# Tuning a minibinder against a bacterial CULT domain

The surface this binder covers on its target, a bacterial CULT domain-containing protein, runs along an exposed strand, around a turn and into a neighbouring patch rich in aromatic side chains. The starting design is a 92-residue minibinder that meets it with strands, a loop and a helix.

Target sequence: MLFVQPGLLPEETQKTEDKQQEKPSPTRYVCANCHTPVSDASCLLVIQGDSPNHYFANPDGLLFEILTFSWCQNLRDGSPSVWKDTWFAGYAWTVQYCSGCQIHMGWRYDGSTEPTRFYGIVRERLIEIEEKPD

Starting binder: MRRELRIKVREGDKTIYQKAVIEGDELRIPNPFGSPAAVSLSDREVAELARRASSLEFDSIEEYLRYLREMRDRGFRAYDKLIEIWERVRRR

This is the structural model for those sequences.
């Protein structure tokens, strides 16, 4: 990830919506364990990177993928807000558990610059649910 | 003094990130799922890290490992830990 900013692309939030044409529903993201709804593709957020997808290596040599969202639901705080060792500069993290089954889902990030809050969710803790055809 | 090193390593279609934090005489690698790894730095190692860019990019894991081994061979013992980590990343 580059840290020499101009870094962030502007969000394309709500530029043009409510056309007369119906849009497909965004892909939904649910808890991989209990299927409780968490977010959807319209809430995917590009922050401190080139995409909502962030791949990180931990000290044990394991790779994991984090998806960043502007908004999530059905998560419960699992820690105090902490600044130490944050992956996203300027943001404190709070552990998040699934409210339905209590597995660890990721972190909520809170900071003083826009966006003041976002979520980083471990990709393998989510399942994509495509819009039903019918 | 606190300084962050950001490491970006390409591998196939993915770009893999790792952050390391240099604070005082310690190099620390954050761990979201457990304890961070931490390595003590000599005064010489601190000075050398202060001279290097805060962001490093590599076109492959092999390129990064070659860089790390070269630095270790120059006496950067702190990089032994990174070599261990990234050899595991390569094997998946």

All structures and binding effects here, however plausible, are computed predictions and have not been measured. Each candidate is built on the incumbent, the best design so far, and compared with it. Swaps always refer to binder residues.

## R6F and V89H

Introduced into the binder, R6F and V89H give a predicted affinity that is severely compromised. Binder Arg6 had no steady target contact, while Val89, on helix 3, lay against target Gly61 and Leu63. Histidine may be too polar there, but the candidate cannot be placed reliably, and either swap could be responsible.

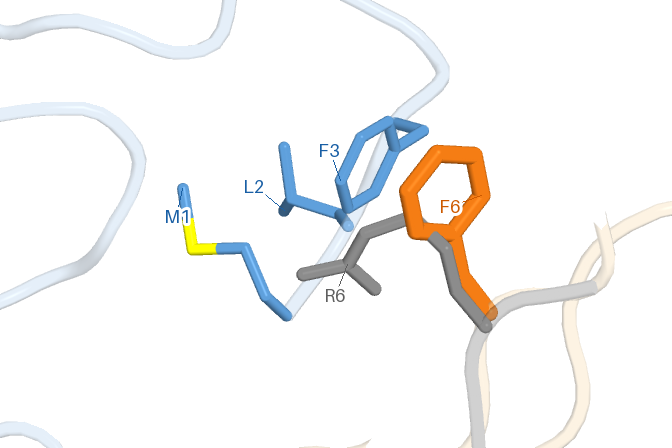
R6F laid onto the earlier pose near target Met1, Leu2 and Phe3, with the old side chain gray, the new one orange and target residues blue. In every panel, a dashed line is a polar contact in that particular model; the text follows the consensus of the predictions, so the two can differ.

## R6K and K81R

In the modelled complex, R6K with K81R sharply reduces affinity, and the binding position becomes uncertain. Both swaps preserve charge, and binder Arg6 and Lys81 offered the target little beyond Lys81 grazing its Pro59. The contacts don't explain this loss.

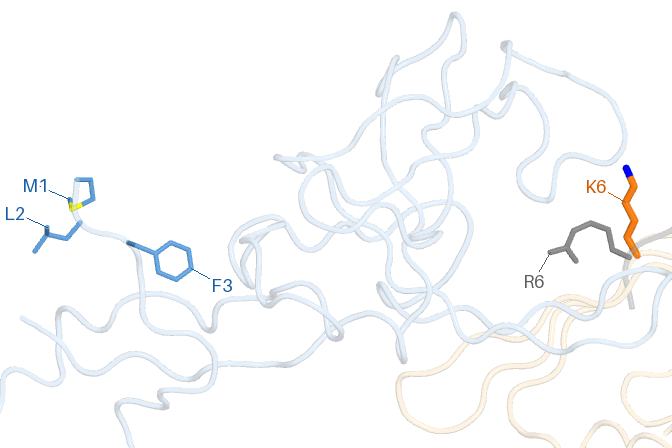
R6K with target Met1, Leu2 and Phe3.

## P30T and A37I

Relative to the incumbent, P30T with A37I probably binds far worse, with no dependable arrangement predicted. Binder Pro30 rested on target Asp85, and Ala37 on target Pro59. Threonine could loosen the loop, or isoleucine could crowd Pro59.

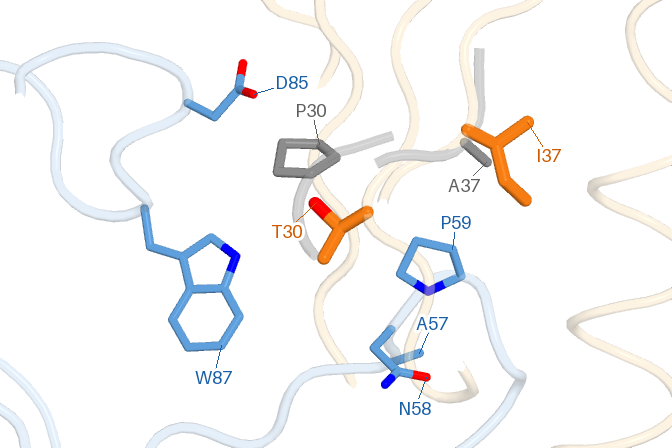
P30T and A37I laid onto the earlier pose, with target Ala57, Asn58, Pro59, Asp85 and Trp87.

## K19P and V89I

K19P with V89I strengthens predicted binding, and this candidate becomes the incumbent. Binder Lys19 hydrogen-bonded to the backbone of target Thr86; proline instead sits against target Phe56 and Trp87, a nonpolar ring suited to aromatic neighbours. Ile89 keeps valine's contacts with target Gly61 and Leu63 while adding a little bulk. Binder Asn31 also gains contact and a hydrogen bond with target Asn58. The two swaps' shares cannot be separated here.

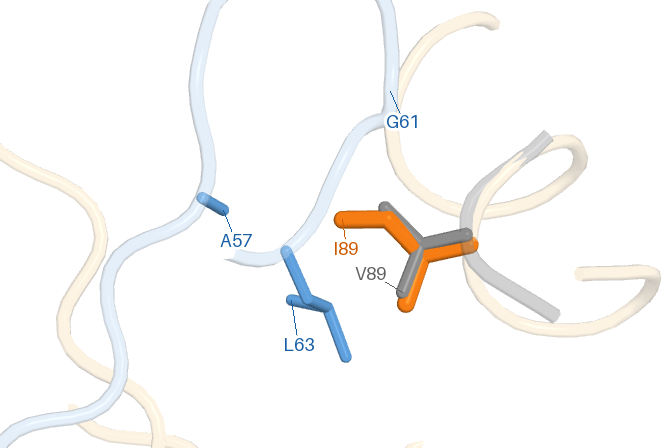
V89I with target Ala57, Gly61 and Leu63.

## P19L and I29A

P19L with I29A: a much worse binder by prediction, with no well-defined placement. Leucine replaces the compact ring that met target Phe56 and Trp87, and alanine shortens the side chain that covered target Pro59. Poor fit at the first site or a gap at the second could account for it.

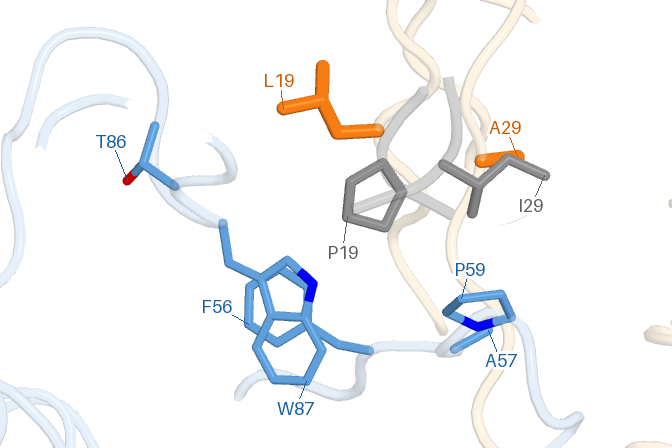
P19L and I29A laid onto the earlier pose, with target Phe56, Ala57, Pro59, Thr86 and Trp87.

## P30F and I89Q

Together, P30F and I89Q give a computed affinity that is badly compromised, and the complex is unresolved. Phenylalanine may be too large for binder Pro30's place beside target Asp85. Glutamine, meanwhile, puts a polar amide where isoleucine met target Gly61 and Leu63.

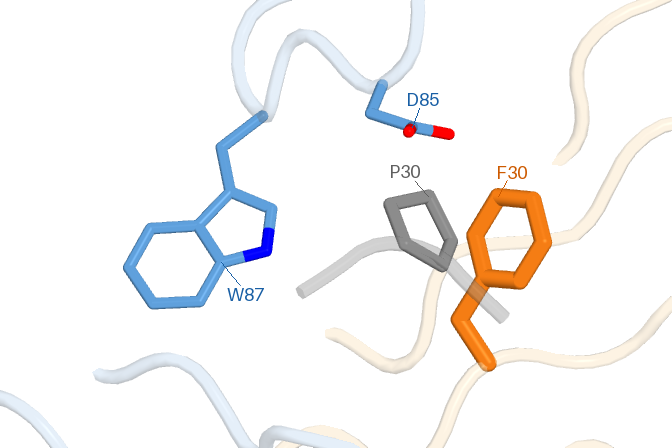
P30F laid onto the earlier pose, with target Asp85 and Trp87.

## P19T

For the binder in complex with the target, P19T is predicted to reduce affinity. Threonine loses proline's contact with target Phe56 and only brushes Trp87. Because this swap comes alone, it suggests that proline's fit against those rings, or its backbone rigidity, is useful in itself.

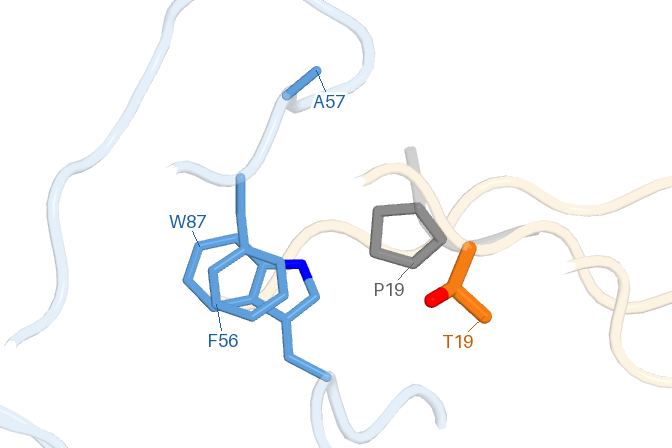
P19T with target Phe56, Ala57 and Trp87.

## K14E and Q18E

Against the incumbent, K14E with Q18E is expected to bind far worse, and no convincing complex emerges. Binder Lys14 lay along target Tyr55, and Gln18 just reached target Ala57. Both swaps make strand 2 more negative, which may disfavor its approach to the target's strand.

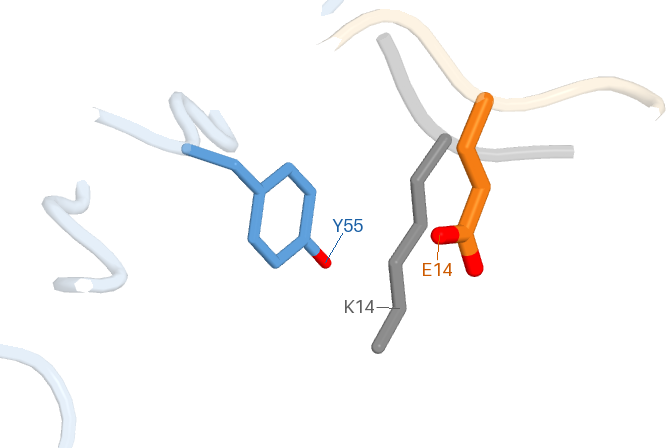
K14E laid onto the earlier pose beside target Tyr55.

## N31G and F33P

N31G with F33P weakens modelled binding. Binder Asn31 hydrogen-bonded to target Asn58 and Asp60; glycine loses those bonds and only skims Asn58 and Pro59. Binder Phe33 reached target Phe64, Trp87, His104, Trp107 and Val122, whereas proline retains just Phe64. Both swaps also alter the loop's backbone preferences, so the cause remains open.

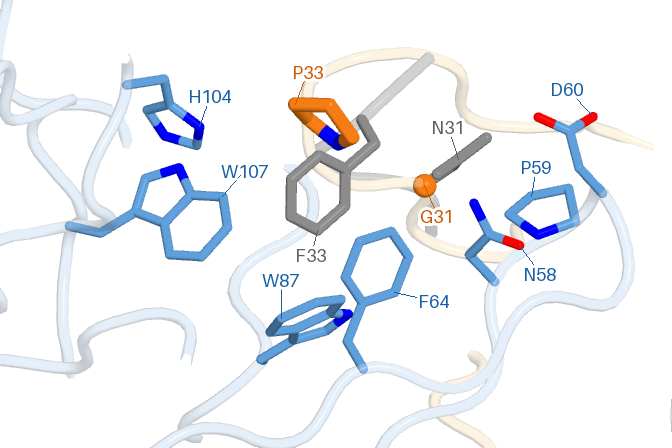
F33P and N31G with target Asn58, Pro59, Asp60, Phe64, Trp87, His104 and Trp107.

## F33A

F33A: a better binder in the prediction, and the new incumbent. Alanine keeps target Phe64 and Trp107 but gives up Trp87, His104 and Val122. Elsewhere, binder Pro32 now reaches target Trp93, Gln18 settles on target Ala57, and Arg28 meets target Lys84. My inference is that the large ring held the binder slightly off the surface, so that trimming it lets the neighbours seat better.

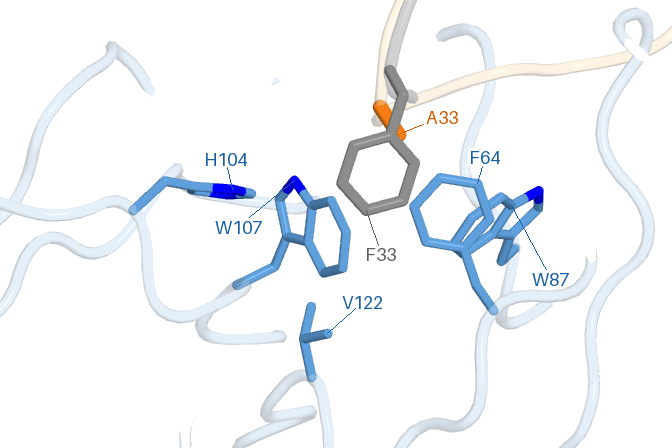
F33A with target Phe64, Trp87, His104, Trp107 and Val122.

## Y17K and K81R

Introduced into the binder, Y17K and K81R improve predicted affinity, and both are carried forward. Lys17 keeps tyrosine's backbone pairing with target Tyr55 and Ala57 and its contact with Phe56. It also lies against target His54 and hydrogen-bonds to that residue and to the Gln48 backbone, as suits a long chain with a polar tip.

Arg81, like the lysine before it, hardly reaches target Pro59. Binder Arg6 loses a hydrogen bond it had by now made to the Gln48 backbone, and Arg88 leaves target Gly61. The contacts point toward Lys17, though no candidate isolates it.

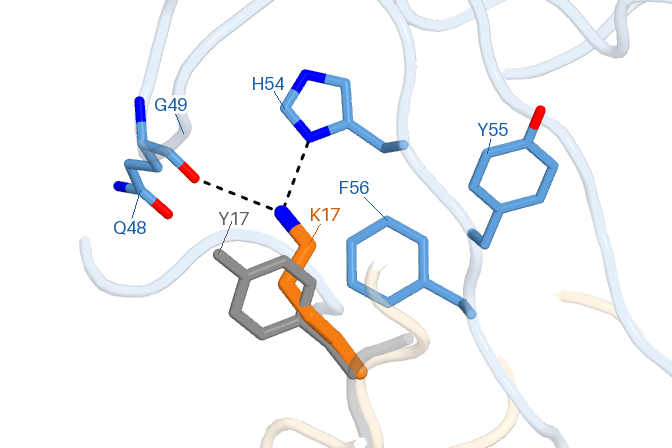
Y17K with target Gln48, Gly49, His54, Tyr55 and Phe56.

## P32M

In the computed complex, P32M is an affinity-reducing swap. Methionine retains proline's partners, target Trp87, Trp93 and Trp107, and extends to Thr86 and Tyr109. The extra reach presumably fails to repay the loss of a rigid ring that shapes the loop and fits among the tryptophans.

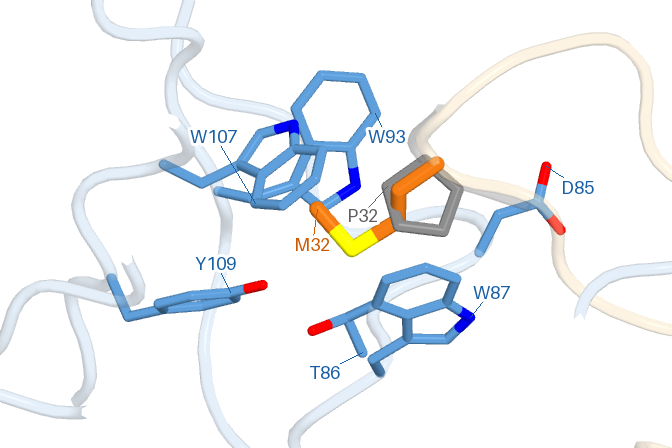
P32M with target Asp85, Thr86, Trp87, Trp93, Trp107 and Tyr109.

## I16P

Compared with the incumbent, I16P is predicted to bind far worse and finds no reliable placement. Binder Ile16 touched target Leu63 and directly precedes Lys17, whose backbone pairs with the target. Proline lacks an amide hydrogen and probably distorts this stretch of strand, even though it is welcome at position 19.

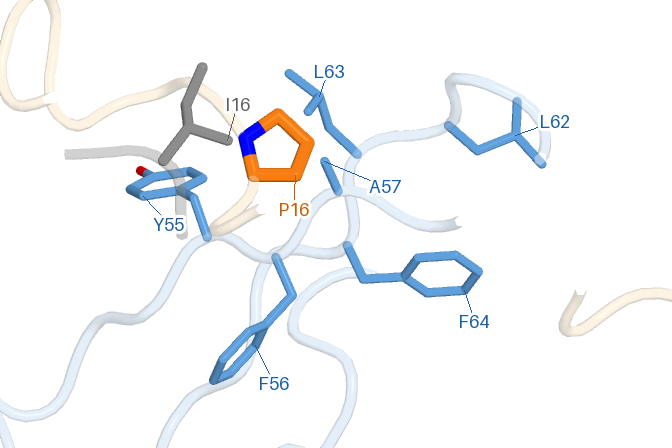
I16P laid onto the earlier pose, with target Tyr55, Phe56, Ala57, Leu62, Leu63 and Phe64.

## A37E and I85L

A37E with I85L weakens predicted binding. Both binder positions touch target Pro59 before and after, so the contacts alone don't explain the drop. A carboxylate may sit poorly against that nonpolar ring, or leucine may fit less snugly than isoleucine.

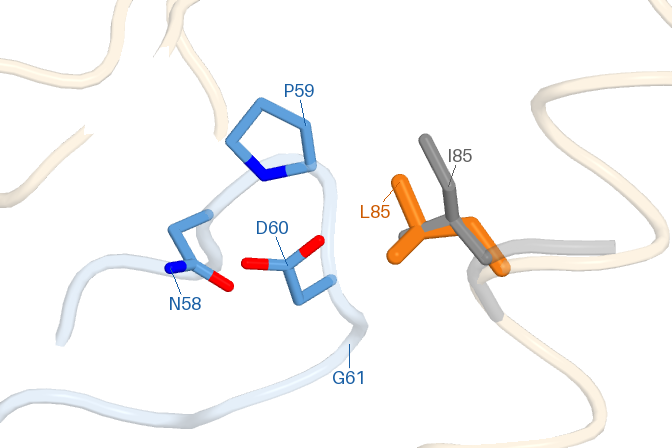
I85L with target Asn58, Pro59, Asp60 and Gly61.

## K14Q and R28V

K14Q with R28V: a worse binder, as modelled. Gln14 still lies against target Tyr55, but Val28 makes no lasting contact. Binder Arg28 had formed a salt bridge with target Asp85 while lying close to the like-charged Lys84. Losing that bridge is the likelier cause, though K14Q may contribute.

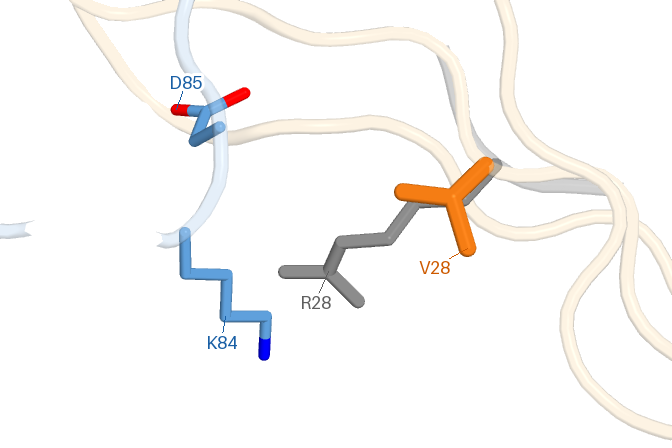
R28V with target Lys84 and Asp85.

## P30S and S35A

With P30S and S35A, predicted affinity is roughly conserved, and the incumbent stays. Ser30 keeps proline's contact with target Asp85 and exchanges packing against Trp87 for a hydrogen bond from its own backbone to that residue, perhaps an even trade. Binder position 35 remains at the fringe of target Pro59.

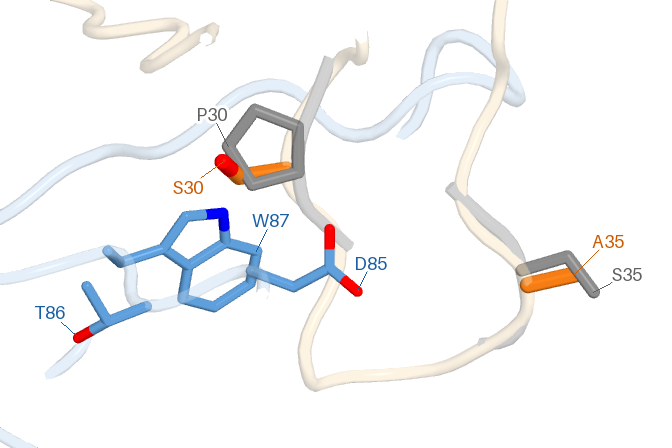
P30S and S35A with target Asp85, Thr86 and Trp87.

## P32A and A33N

For the modelled complex, P32A with A33N greatly reduces affinity. Ala32 keeps target Trp87 and Trp107 but loses Trp93, while Asn33 leaves target Phe64 and Trp107 for Val95. Binder Arg28 also slips off target Lys84. A more flexible, more polar loop tip probably suits this aromatic patch poorly.

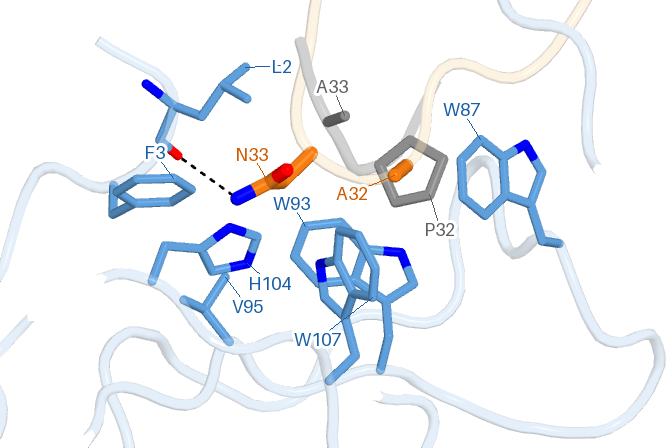
P32A and A33N with target Leu2, Phe3, Trp87, Trp93, Val95, His104 and Trp107.

## R92Q

Relative to the incumbent, R92Q is expected to bind about the same and is not kept. Glutamine preserves arginine's hydrogen bond to the backbone of target Gly61, suggesting that a polar donor suffices at the binder's terminus.

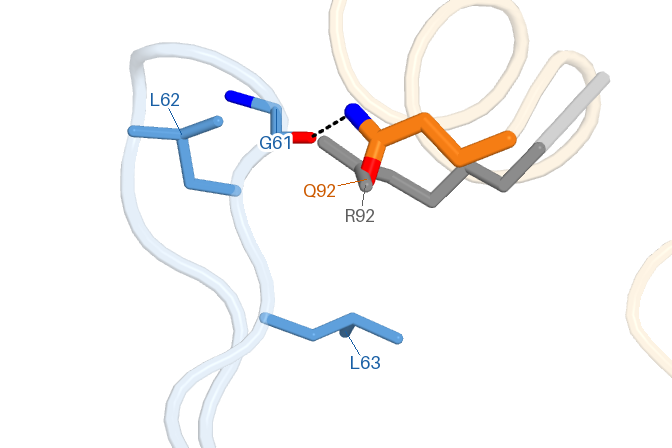
R92Q with target Gly61, Leu62 and Leu63.

## What this target wants from a binder

The best design carries Y17K, K19P, F33A, K81R and V89I. It is predicted to bind far better than the start, with a confidently modelled interface.

Final binder: MRRELRIKVREGDKTIKQPAVIEGDELRIPNPAGSPAAVSLSDREVAELARRASSLEFDSIEEYLRYLREMRDRGFRAYDRLIEIWERIRRR

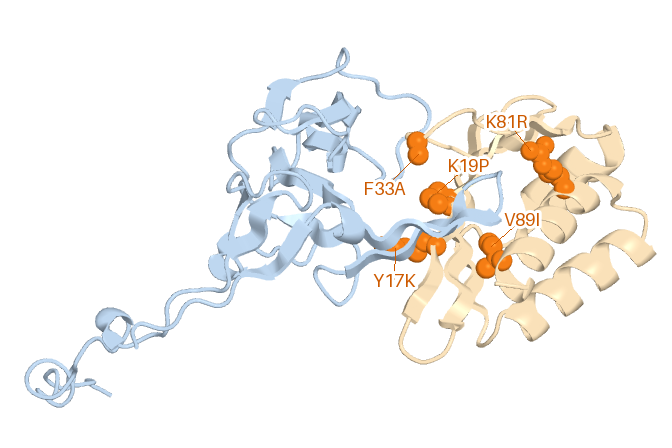
The whole final complex, with the target pale blue, the binder pale orange and side chains that differ from the start as orange spheres.

The predictions favor an undistorted binder strand paired with target Tyr55 and Ala57. Along it, they favor Ile16 against target Leu63, a long hydrogen-bond donor such as Lys17 toward target His54 and Gln48, and Pro19 against target Phe56 and Trp87. At the aromatic patch, they favor a compact, nonpolar loop tip: binder Pro32 among target Trp87, Trp93 and Trp107, and Ala33 beside target Phe64.

Evidence for the remaining positions comes from paired swaps. It supports keeping binder Arg28 for target Asp85, Asn31 for target Asn58, nonpolar Ile29, Ala37 and Ile85 around target Pro59, and an aliphatic residue at position 89 over target Gly61 and Leu63. Binder positions 30, 35 and 92 tolerate modest changes.

The models argue against proline at binder position 16 and large side chains at 32 or 33, and more tentatively against added negative charge on strand 2 or polar residues at 33 and 89. At the loop tip, a close fit appears to matter more than how many target residues a side chain can reach.